User: An arginine on one of the target's helices sits among the loops of this nanobody. The target is an antibiotic biosynthesis monooxygenase from Rhodobacterales, and residues are numbered sequentially along each chain, not by an antibody scheme.

Target: MYARITRYQIKSGHIDAAKAQAEAMKADIMALPGIKRFVNAIRDDGSGYIVTLVSSQAEAEASLPRVREIWGKMAEHLDGMPTPEGFDVVAQWENT

Starting nanobody: QVQLQESGGGLVQAGGSLRLSCAASRSTDDFLMMNWYRQPPGMQRELVATIAAGGSTNYADSVKGRFTISRDRARNTVYLQMNSLKPEDTGVYYCNAWVFADGTVDLEDYWGQGTQVTVSS

Predicted starting complex, target first:
Amino acid sequence: MYARITRYQIKSGHIDAAKAQAEAMKADIMALPGIKRFVNAIRDDGSGYIVTLVSSQAEAEASLPRVREIWGKMAEHLDGMPTPEGFDVVAQWENT
Amino acid sequence: QVQLQESGGGLVQAGGSLRLSCAASRSTDDFLMMNWYRQPPGMQRELVATIAAGGSTNYADSVKGRFTISRDRARNTVYLQMNSLKPEDTGVYYCNAWVFADGTVDLEDYWGQGTQVTVSS
């Protein structure tokens, strides 16, 4: 299990539009190779994190052209560069 | 690596026009965003205009309706058309790009050397 964790900042006044655009891309995001989970958390000031869990690093890398296109559609809402980082997932727990 | 080169700065009378160019050393297909900043004399650098990969534009309030950012993909060049120039538009104008590093979603930040714009009254 591999994680891509991305810190971002949304432009002032763009939070609702950014949420709507991200919702519109749900099918494209959830069709990414090996994707298991997508969590997008944001504060009122537009700062936030995306956690994307993928079956393997190889599948996460295979999705990069599509991930670039997804960021291209979000670019107008961004204030500053998003900063993605890669991690090995050492624990994932869930209550149901 | 990406090199950005600005041109088109100079001296112009108030009410005049200039067009700045920012030429990239390679295709801009991997660019997430291209930006124009300016640094007025004795002040901090400020964002002026942005053009996103999808073509959406955004402008600082002080330049809205007077400045237009545009992109020529065939020439790997971004332009800033500056109309109705005012003395307060004087400063060094910098081109900036956010570029995907090869084979990744990591972004890299590239800057040009700047071009001087001087607006006389």
């Amino acid at each position: 299990m591999y994680a891509r964790i991305t810190r971002y900042q949304i432009k002032s006044g763009h939070i609702d539009a950014a949420k709507a655009q991200a919702e519109a891309m749900k099918a494209d995001i959830m069709a990414l190779p090996g994707i298991k989970r997508f969590v997008n958390a944001i504060r009122d000031d537009g700062s936030g994190y995306i956690v994307t869990l993928v079956s393997s690093q190889a599948e996460a890398e295979a999705s990069l052209p599509r991930v670039r296109e997804i960021w291209g559609k979000m670019a107008e809402h961004l204030d500053g560069m998003p900063t993605p980082e890669g991690f090995d997932v050492v624990a994932q727990w869930e209550n149901t | 690596q990406v090199q950005l080169q600005e041109s088109g700065g100079g001296l112009v009378q108030a009410g005049g026009s200039l067009r700045l160019s920012c030429a990239a050393s390679r295709s801009t297909d991997d660019f997430l965003m291209m930006n124009w900043y300016r640094q007025p004399p004795g002040m901090q650098r400020e964002l002026v205009a942005t053009i996103a990969a999808g073509g959406s534009t955004n402008y600082a309030d002080s330049v809205k309706g007077r400045f237009t950012i545009s992109r020529d993909r065939a020439r790997n060049t971004v332009y800033l058309q500056m109309n109705s120039l005012k003395p307060e538009d004087t400063g060094v104008y910098y081109c900036n790009a956010w570029v995907f590093a090869d084979g990744t979603v990591d972004l890299e930040d590239y800057w040009g050397q700047g071009t001087q714009v001087t607006v006389s009254s």

How does the binder meet the site?

Model: That arginine, the target's Arg68, forms a salt bridge with the binder's Asp30 and hydrogen-bonds to the CDR3 backbone. CDR1 and CDR2 lie along the target's helix from Trp71 to Glu76, while CDR3 also covers its Leu64, Val67 and the stretch from Gly80 to Pro84. All structures and outcomes here are computed, not measured. Each mutant is compared with the reference, the best design so far.

User: Evaluate T104Q/D106Y against the starting design.

Model: It probably underperforms by a wide margin. The binder's Thr104 makes a backbone hydrogen bond to the target's Arg68, and Asp106 only grazes the target's Pro84. Both side chains grow, which might disturb CDR3, but the mutant has no reliable placement to show how.

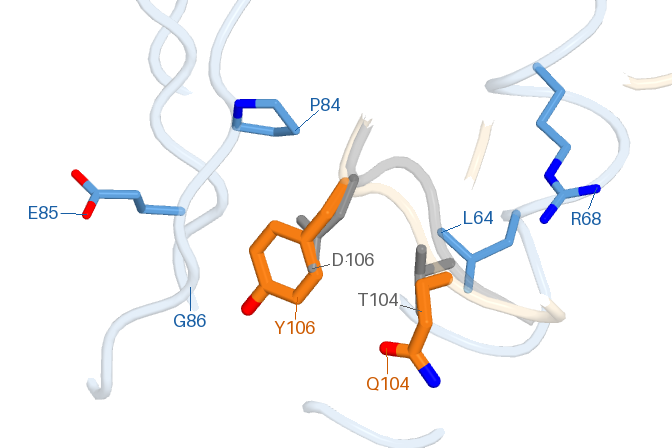
T104Q/D106Y overlaid on the earlier pose near Leu64, Arg68 and Pro84, with old side chains gray, new ones orange and target residues blue. These views use one predicted model apiece and draw its polar contacts as dashes; the text goes by what most predictions agree on, which may be fewer bonds.

User: Does binding survive D102S/G103W intact?

Model: No, it is predicted to weaken. The binder's Asp102 and Gly103 both brush the target's Arg68, and Gly103 also skims Leu64. The new pose is uncertain. Glycine permits tight turns, so a tryptophan may strain this loop.

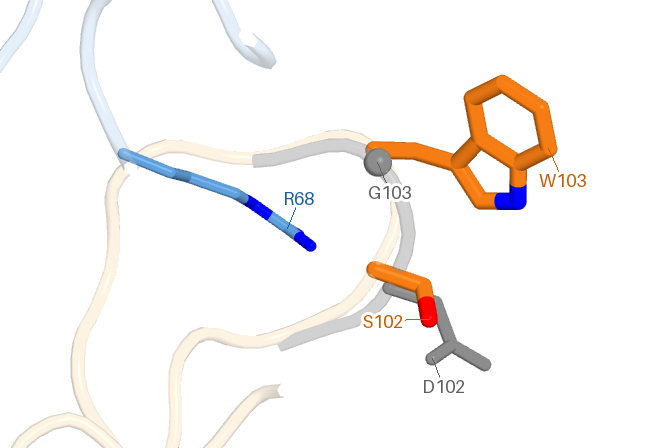
D102S/G103W overlaid on the earlier pose beside the target's Arg68.

User: Were the binder to carry L32I/L107F, how would it fare?

Model: Likely far worse than the reference. The binder's Leu32 rests against the target's Trp71 and Ala75, and Leu107 against Met81 and Pro82. The replacements stay hydrophobic, yet no convincing complex emerges, suggesting that shape matters at one or both positions.

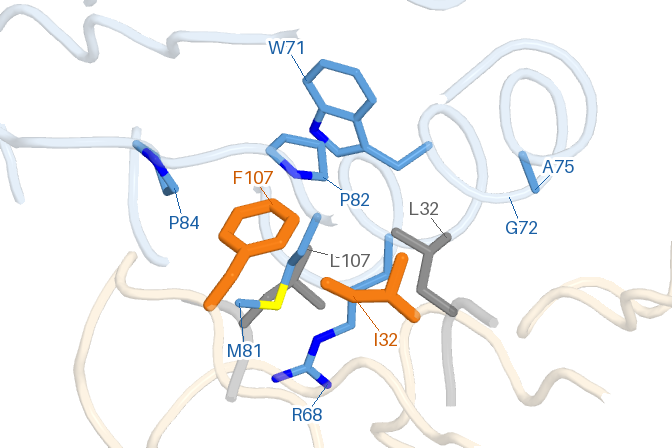
L32I/L107F with target residues including Trp71, Ala75, Met81 and Pro82.

User: Evaluate D30S/A101D.

Model: It probably falls far below the reference. Serine cannot keep the salt bridge from the binder's Asp30 to the target's Arg68. Ala101 bonds to that arginine through its backbone, and an acid there evidently does not rescue the design. With the pose unresolved, neither mutation can be singled out.

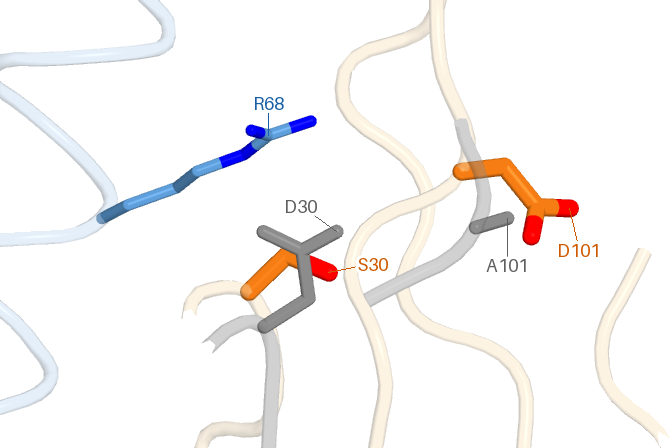
D30S/A101D beside the target's Arg68.

User: Does binding survive G54L/A101Q intact?

Model: Yes, and it is predicted to improve. The binder's Gly54 hardly reaches the target's Gly72, whereas Leu54 lies against both Gly72 and Lys73. Gln101 keeps the backbone bond to Arg68. A glycine leaves room on a helix surface and lysine has a nonpolar stem, so leucine plausibly suits this spot, although the gain belongs to the pair. This mutant becomes the reference.

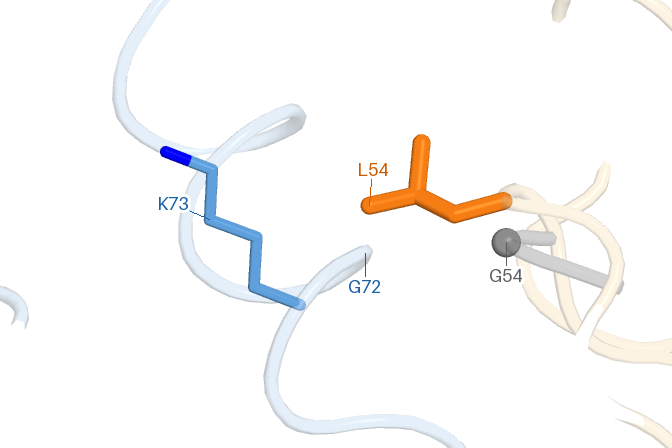
G54L beside the target's Gly72 and Lys73.

User: How would the binder fare with L107F/D109R?

Model: Likely much worse. The binder's Leu107 and Asp109 both lean on the target's Met81, with Leu107 also covering Pro82. Larger side chains and a reversed charge may upset that fit, though the model cannot place the mutant dependably.

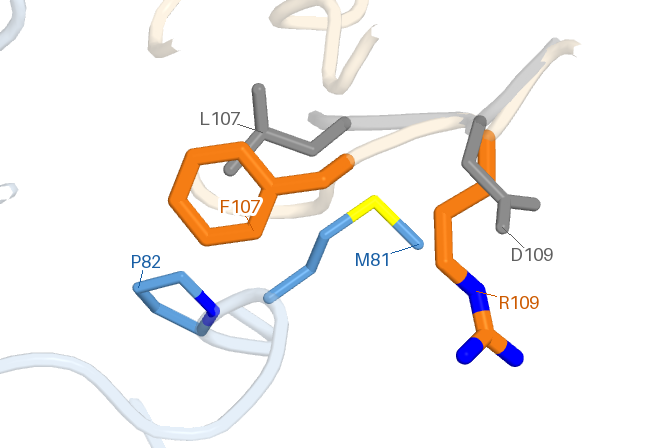
L107F/D109R overlaid on the earlier pose at the target's Met81 and Pro82.

User: Evaluate L32A/D106P.

Model: It probably trails the reference badly, and its pose is unclear. Alanine removes most of the binder side chain that meets the target's Trp71 and Ala75. Asp106 has little contact with the target's Pro84 to lose, but proline restricts the backbone and could reshape CDR3.

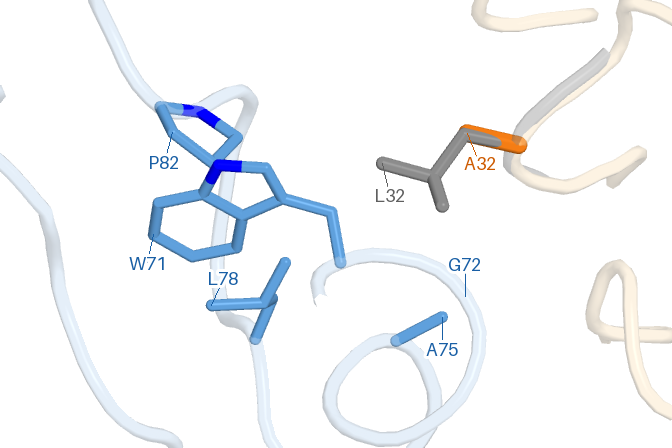
L32A overlaid on the earlier pose near the target's Trp71 and Ala75.

User: Does binding survive G103D/L107A intact?

Model: No, the prediction is a steep decline, with no settled pose. The binder loses its flexible Gly103 at the edge of the target's Leu64 and Arg68. Alanine is also probably too short to replace Leu107 against the target's Met81 and Pro82.

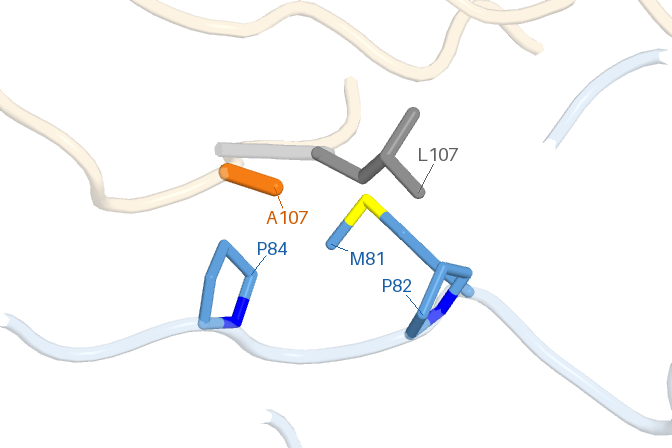
L107A near the target's Met81, Pro82 and Pro84.

User: Were the binder to carry S56H/F100D, how would it do?

Model: Likely far worse. The binder's small Ser56 sits against the target's Glu76, and the Phe100 ring against Arg68. Aspartate could in principle pair with arginine, but it gives up the ring's broad surface, while histidine needs more room than serine. No trustworthy pose shows which matters.

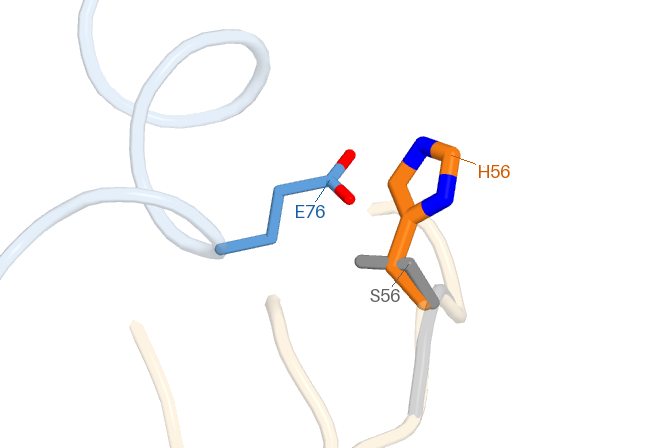
S56H overlaid on the earlier pose beside the target's Glu76.

User: Evaluate D102T/G103Q.

Model: It probably underperforms severely, and its placement is doubtful. The binder's Asp102 and Gly103 make only glancing contact around the target's Arg68, so lost packing explains little. Every mutant replacing Gly103 so far loses ground, consistent with a role in shaping the loop, though each carries another mutation.

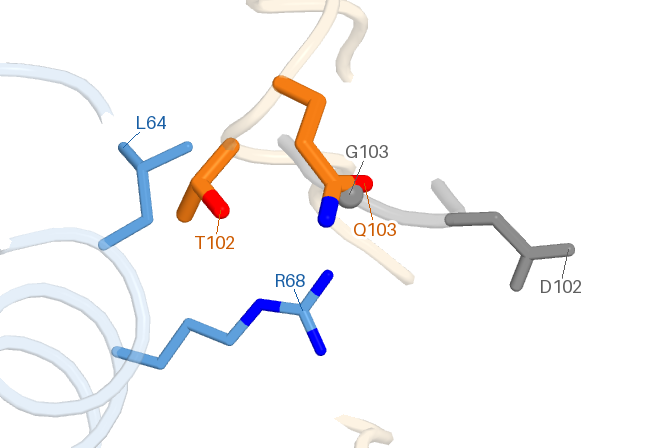
D102T/G103Q overlaid on the earlier pose near the target's Leu64 and Arg68.

User: Does binding survive M33L/S56R intact?

Model: No, it is expected to weaken sharply. The binder's Leu33 meets the target's Ala75 as Met33 does, and Arg56 keeps contact with Glu76 while adding a salt bridge. These contacts do not explain the loss. An added charge pair need not make a better design.

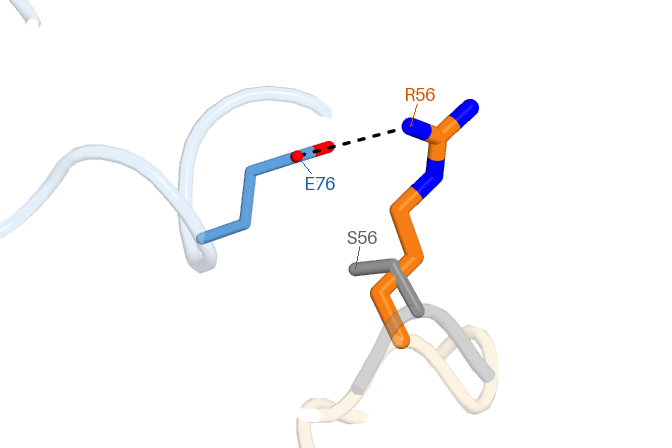
S56R beside the target's Glu76.

User: How would a binder with A52M/L107P fare?

Model: Likely far below the reference, with no dependable pose. The binder's Ala52 fits against the target's Ala75, where methionine may be too bulky. Proline both constrains CDR3 and removes the leucine side chain that covers the target's Met81 and Pro82.

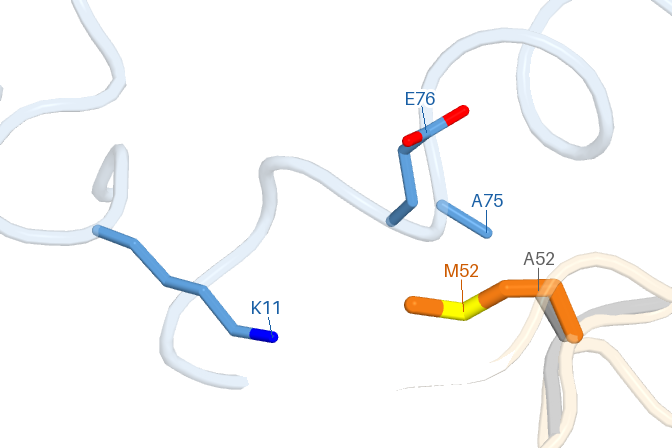
A52M overlaid on the earlier pose near the target's Lys11, Ala75 and Glu76.

User: Evaluate S56R/F100K.

Model: It probably does much worse than the reference. Arginine again replaces the binder's Ser56 at the target's Glu76, while lysine swaps the Phe100 ring for a positive charge near the target's Arg68. Repulsion is plausible, but the pose is too uncertain to confirm it.

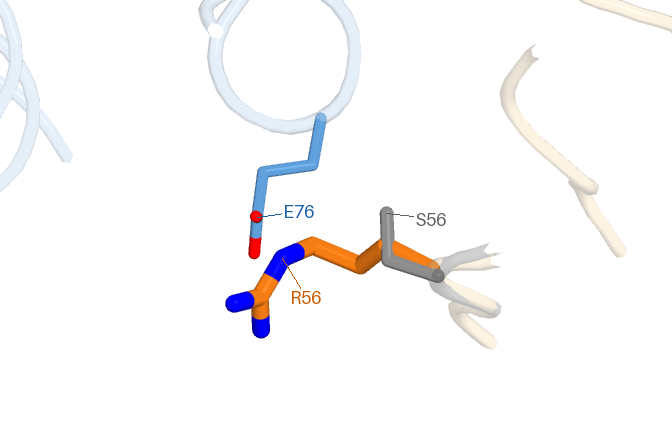
S56R overlaid on the earlier pose at the target's Glu76.

User: Does binding survive T104Q/D109L intact?

Model: No, it is predicted to weaken. The binder's Gln104 retains the backbone bond to the target's Arg68, Leu109 still meets Met81, and Leu32 even gains contact with the target's Pro82. The contacts offer no clear cause for the decline.

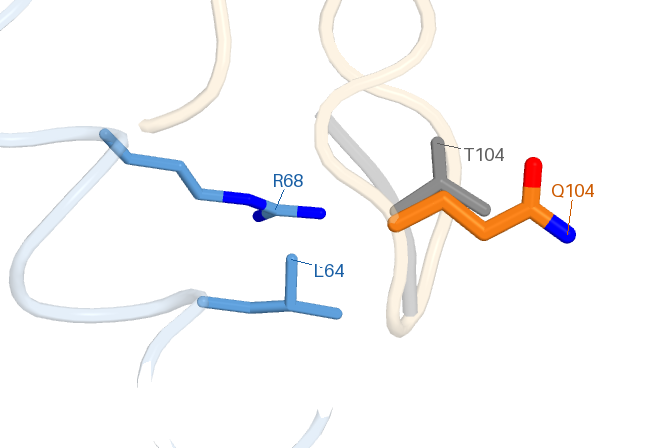
T104Q near the target's Leu64 and Arg68.

User: Were the binder to carry D106K/E108K, how would it fare?

Model: Likely better than the reference. The binder's positions 106 and 108 only skim the target's Pro84 and Met81, respectively, before and after, so direct contacts do not explain the gain. Replacing two acids with lysines might ease repulsion within an acidic CDR3 or improve longer-range electrostatics. Both mutations carry forward into the new reference.

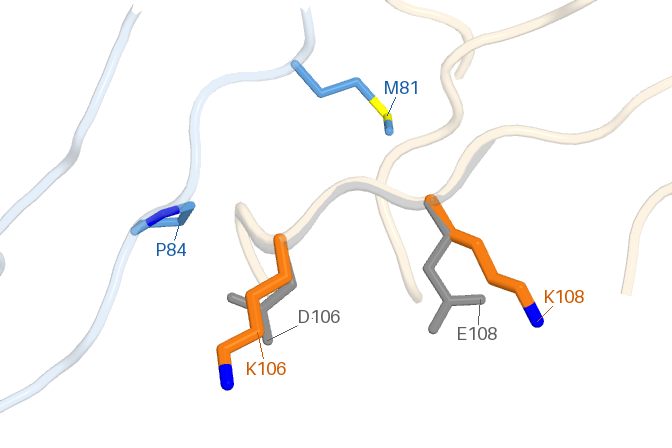
D106K/E108K near the target's Met81 and Pro84.

User: Evaluate L54I/D109F.

Model: It probably falls well short, by a large margin and without a credible pose. Isoleucine branches closer to the backbone than the binder's Leu54 and may fit the target's Gly72 and Lys73 less well. Phenylalanine puts a bulky ring where Asp109 meets the target's Met81. Either could be responsible.

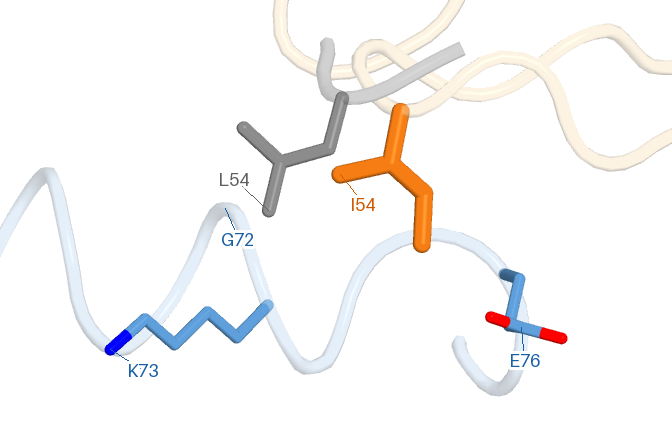
L54I near the target's Gly72, Lys73 and Glu76.

User: Does binding survive L32A/D102N intact?

Model: No, a large loss is predicted, and the pose is unresolved. Asparagine removes a binder charge on the fringe of the target's Arg68, and alanine again strips away the Leu32 side chain facing Trp71 and Ala75. Losing that hydrophobic contact seems the likelier cause, but is not isolated.

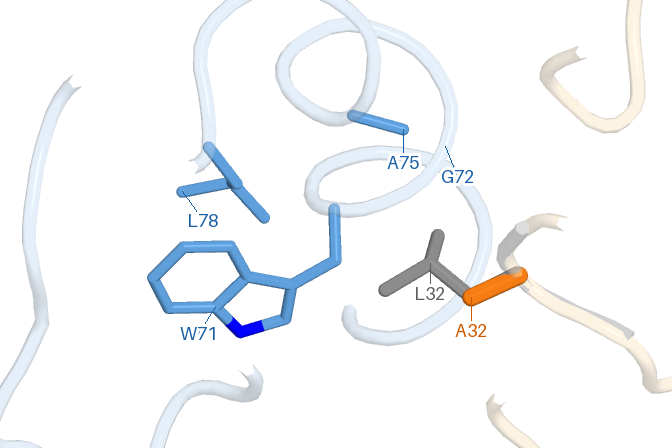
L32A overlaid on the earlier pose near the target's Trp71, Gly72, Ala75 and Leu78.

User: How would the binder fare with D102E/T104S?

Model: Likely better. The binder's Glu102 stays at the fringe of the target's Arg68, and Ser104 keeps the backbone bond to it. The salt bridge from the binder's Asp30 to Arg68 disappears, so it appears dispensable here. The contacts reveal no source for the gain, though these conservative changes may let the loop settle more comfortably. This mutant becomes the reference.

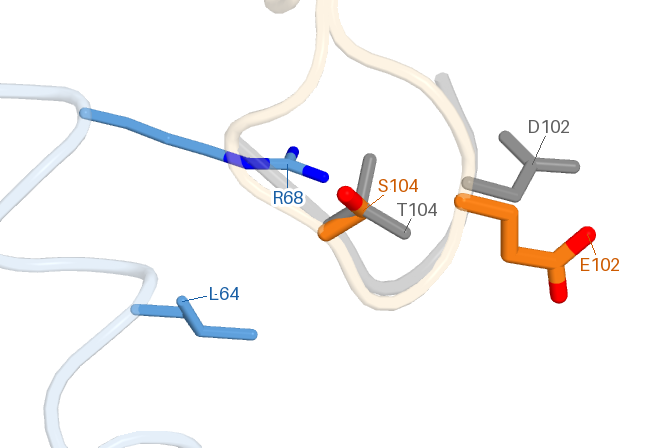
D102E/T104S near the target's Leu64 and Arg68.

User: Evaluate T50L/V105A.

Model: It probably underperforms heavily, with no reliable placement. The binder's Thr50 scarcely contacts the target's Lys11, but Val105 nestles among Leu64, Val67 and Pro84. Alanine would likely leave that hydrophobic patch underfilled, although Leu50 could contribute to the loss.

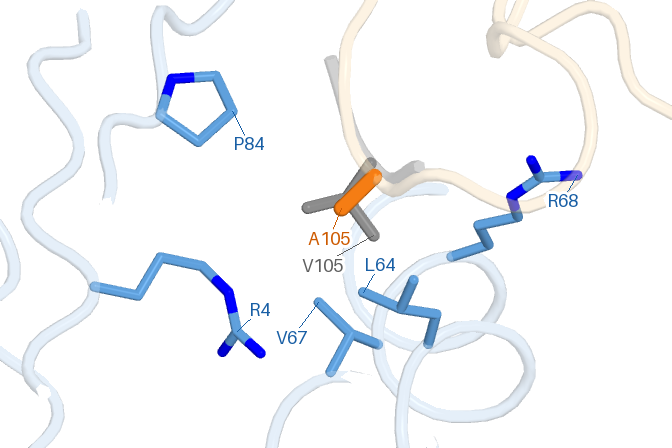
V105A overlaid on the earlier pose near the target's Leu64, Val67 and Pro84.

User: Which design comes out best overall?

Model: The one carrying G54L/A101Q/D102E/T104S/D106K/E108K. It is predicted to be far better than the start, with a confidently modelled interface.

Final nanobody: QVQLQESGGGLVQAGGSLRLSCAASRSTDDFLMMNWYRQPPGMQRELVATIAALGSTNYADSVKGRFTISRDRARNTVYLQMNSLKPEDTGVYYCNAWVFQEGSVKLKDYWGQGTQVTVSS

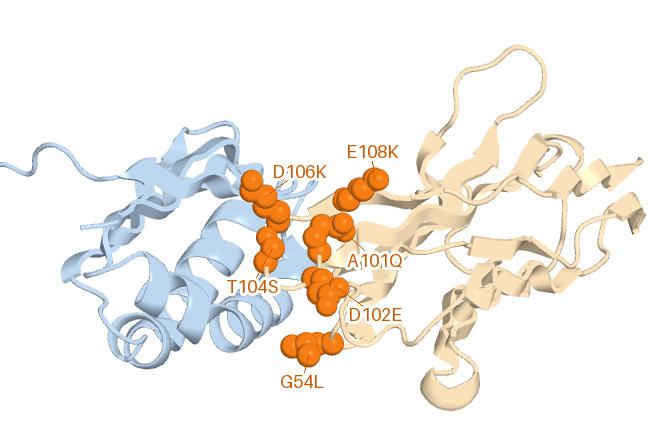
The final complex, with the target pale blue, the binder pale orange and side chains that differ from the start shown as orange spheres.

User: What does this target want from a binder?

Model: The predictions favor a CDR3 that holds the target's Arg68 through backbone hydrogen bonds from Gln101 and Ser104, with the Phe100 ring alongside and Gly103 retained in the loop.

Around that, they favor closely fitted hydrophobic side chains. The binder's Val105 covers the target's Leu64, Val67 and Pro84, Leu107 covers Met81 and Pro82, and Trp98 covers Leu78, Gly80 and Met81. Along the helix, the binder's Leu32 meets Trp71 and Ala75, Met33 and the small Ala52 flank Ala75, and Leu54 lies over Gly72 and Lys73.

For polar positions, they favor the binder's small Ser56, hydrogen-bonded to the target's Glu76, and Asp109 beside Met81, with Glu102, Lys106 and Lys108 at the margins.

They disfavor mutants that shrink or reshape the binder's Leu32, Val105 or Leu107, replace Gly103 or Asp109, put a charge at 100, or enlarge 52 or 56. Because the mutations all come in pairs, these preferences for individual positions remain inferences.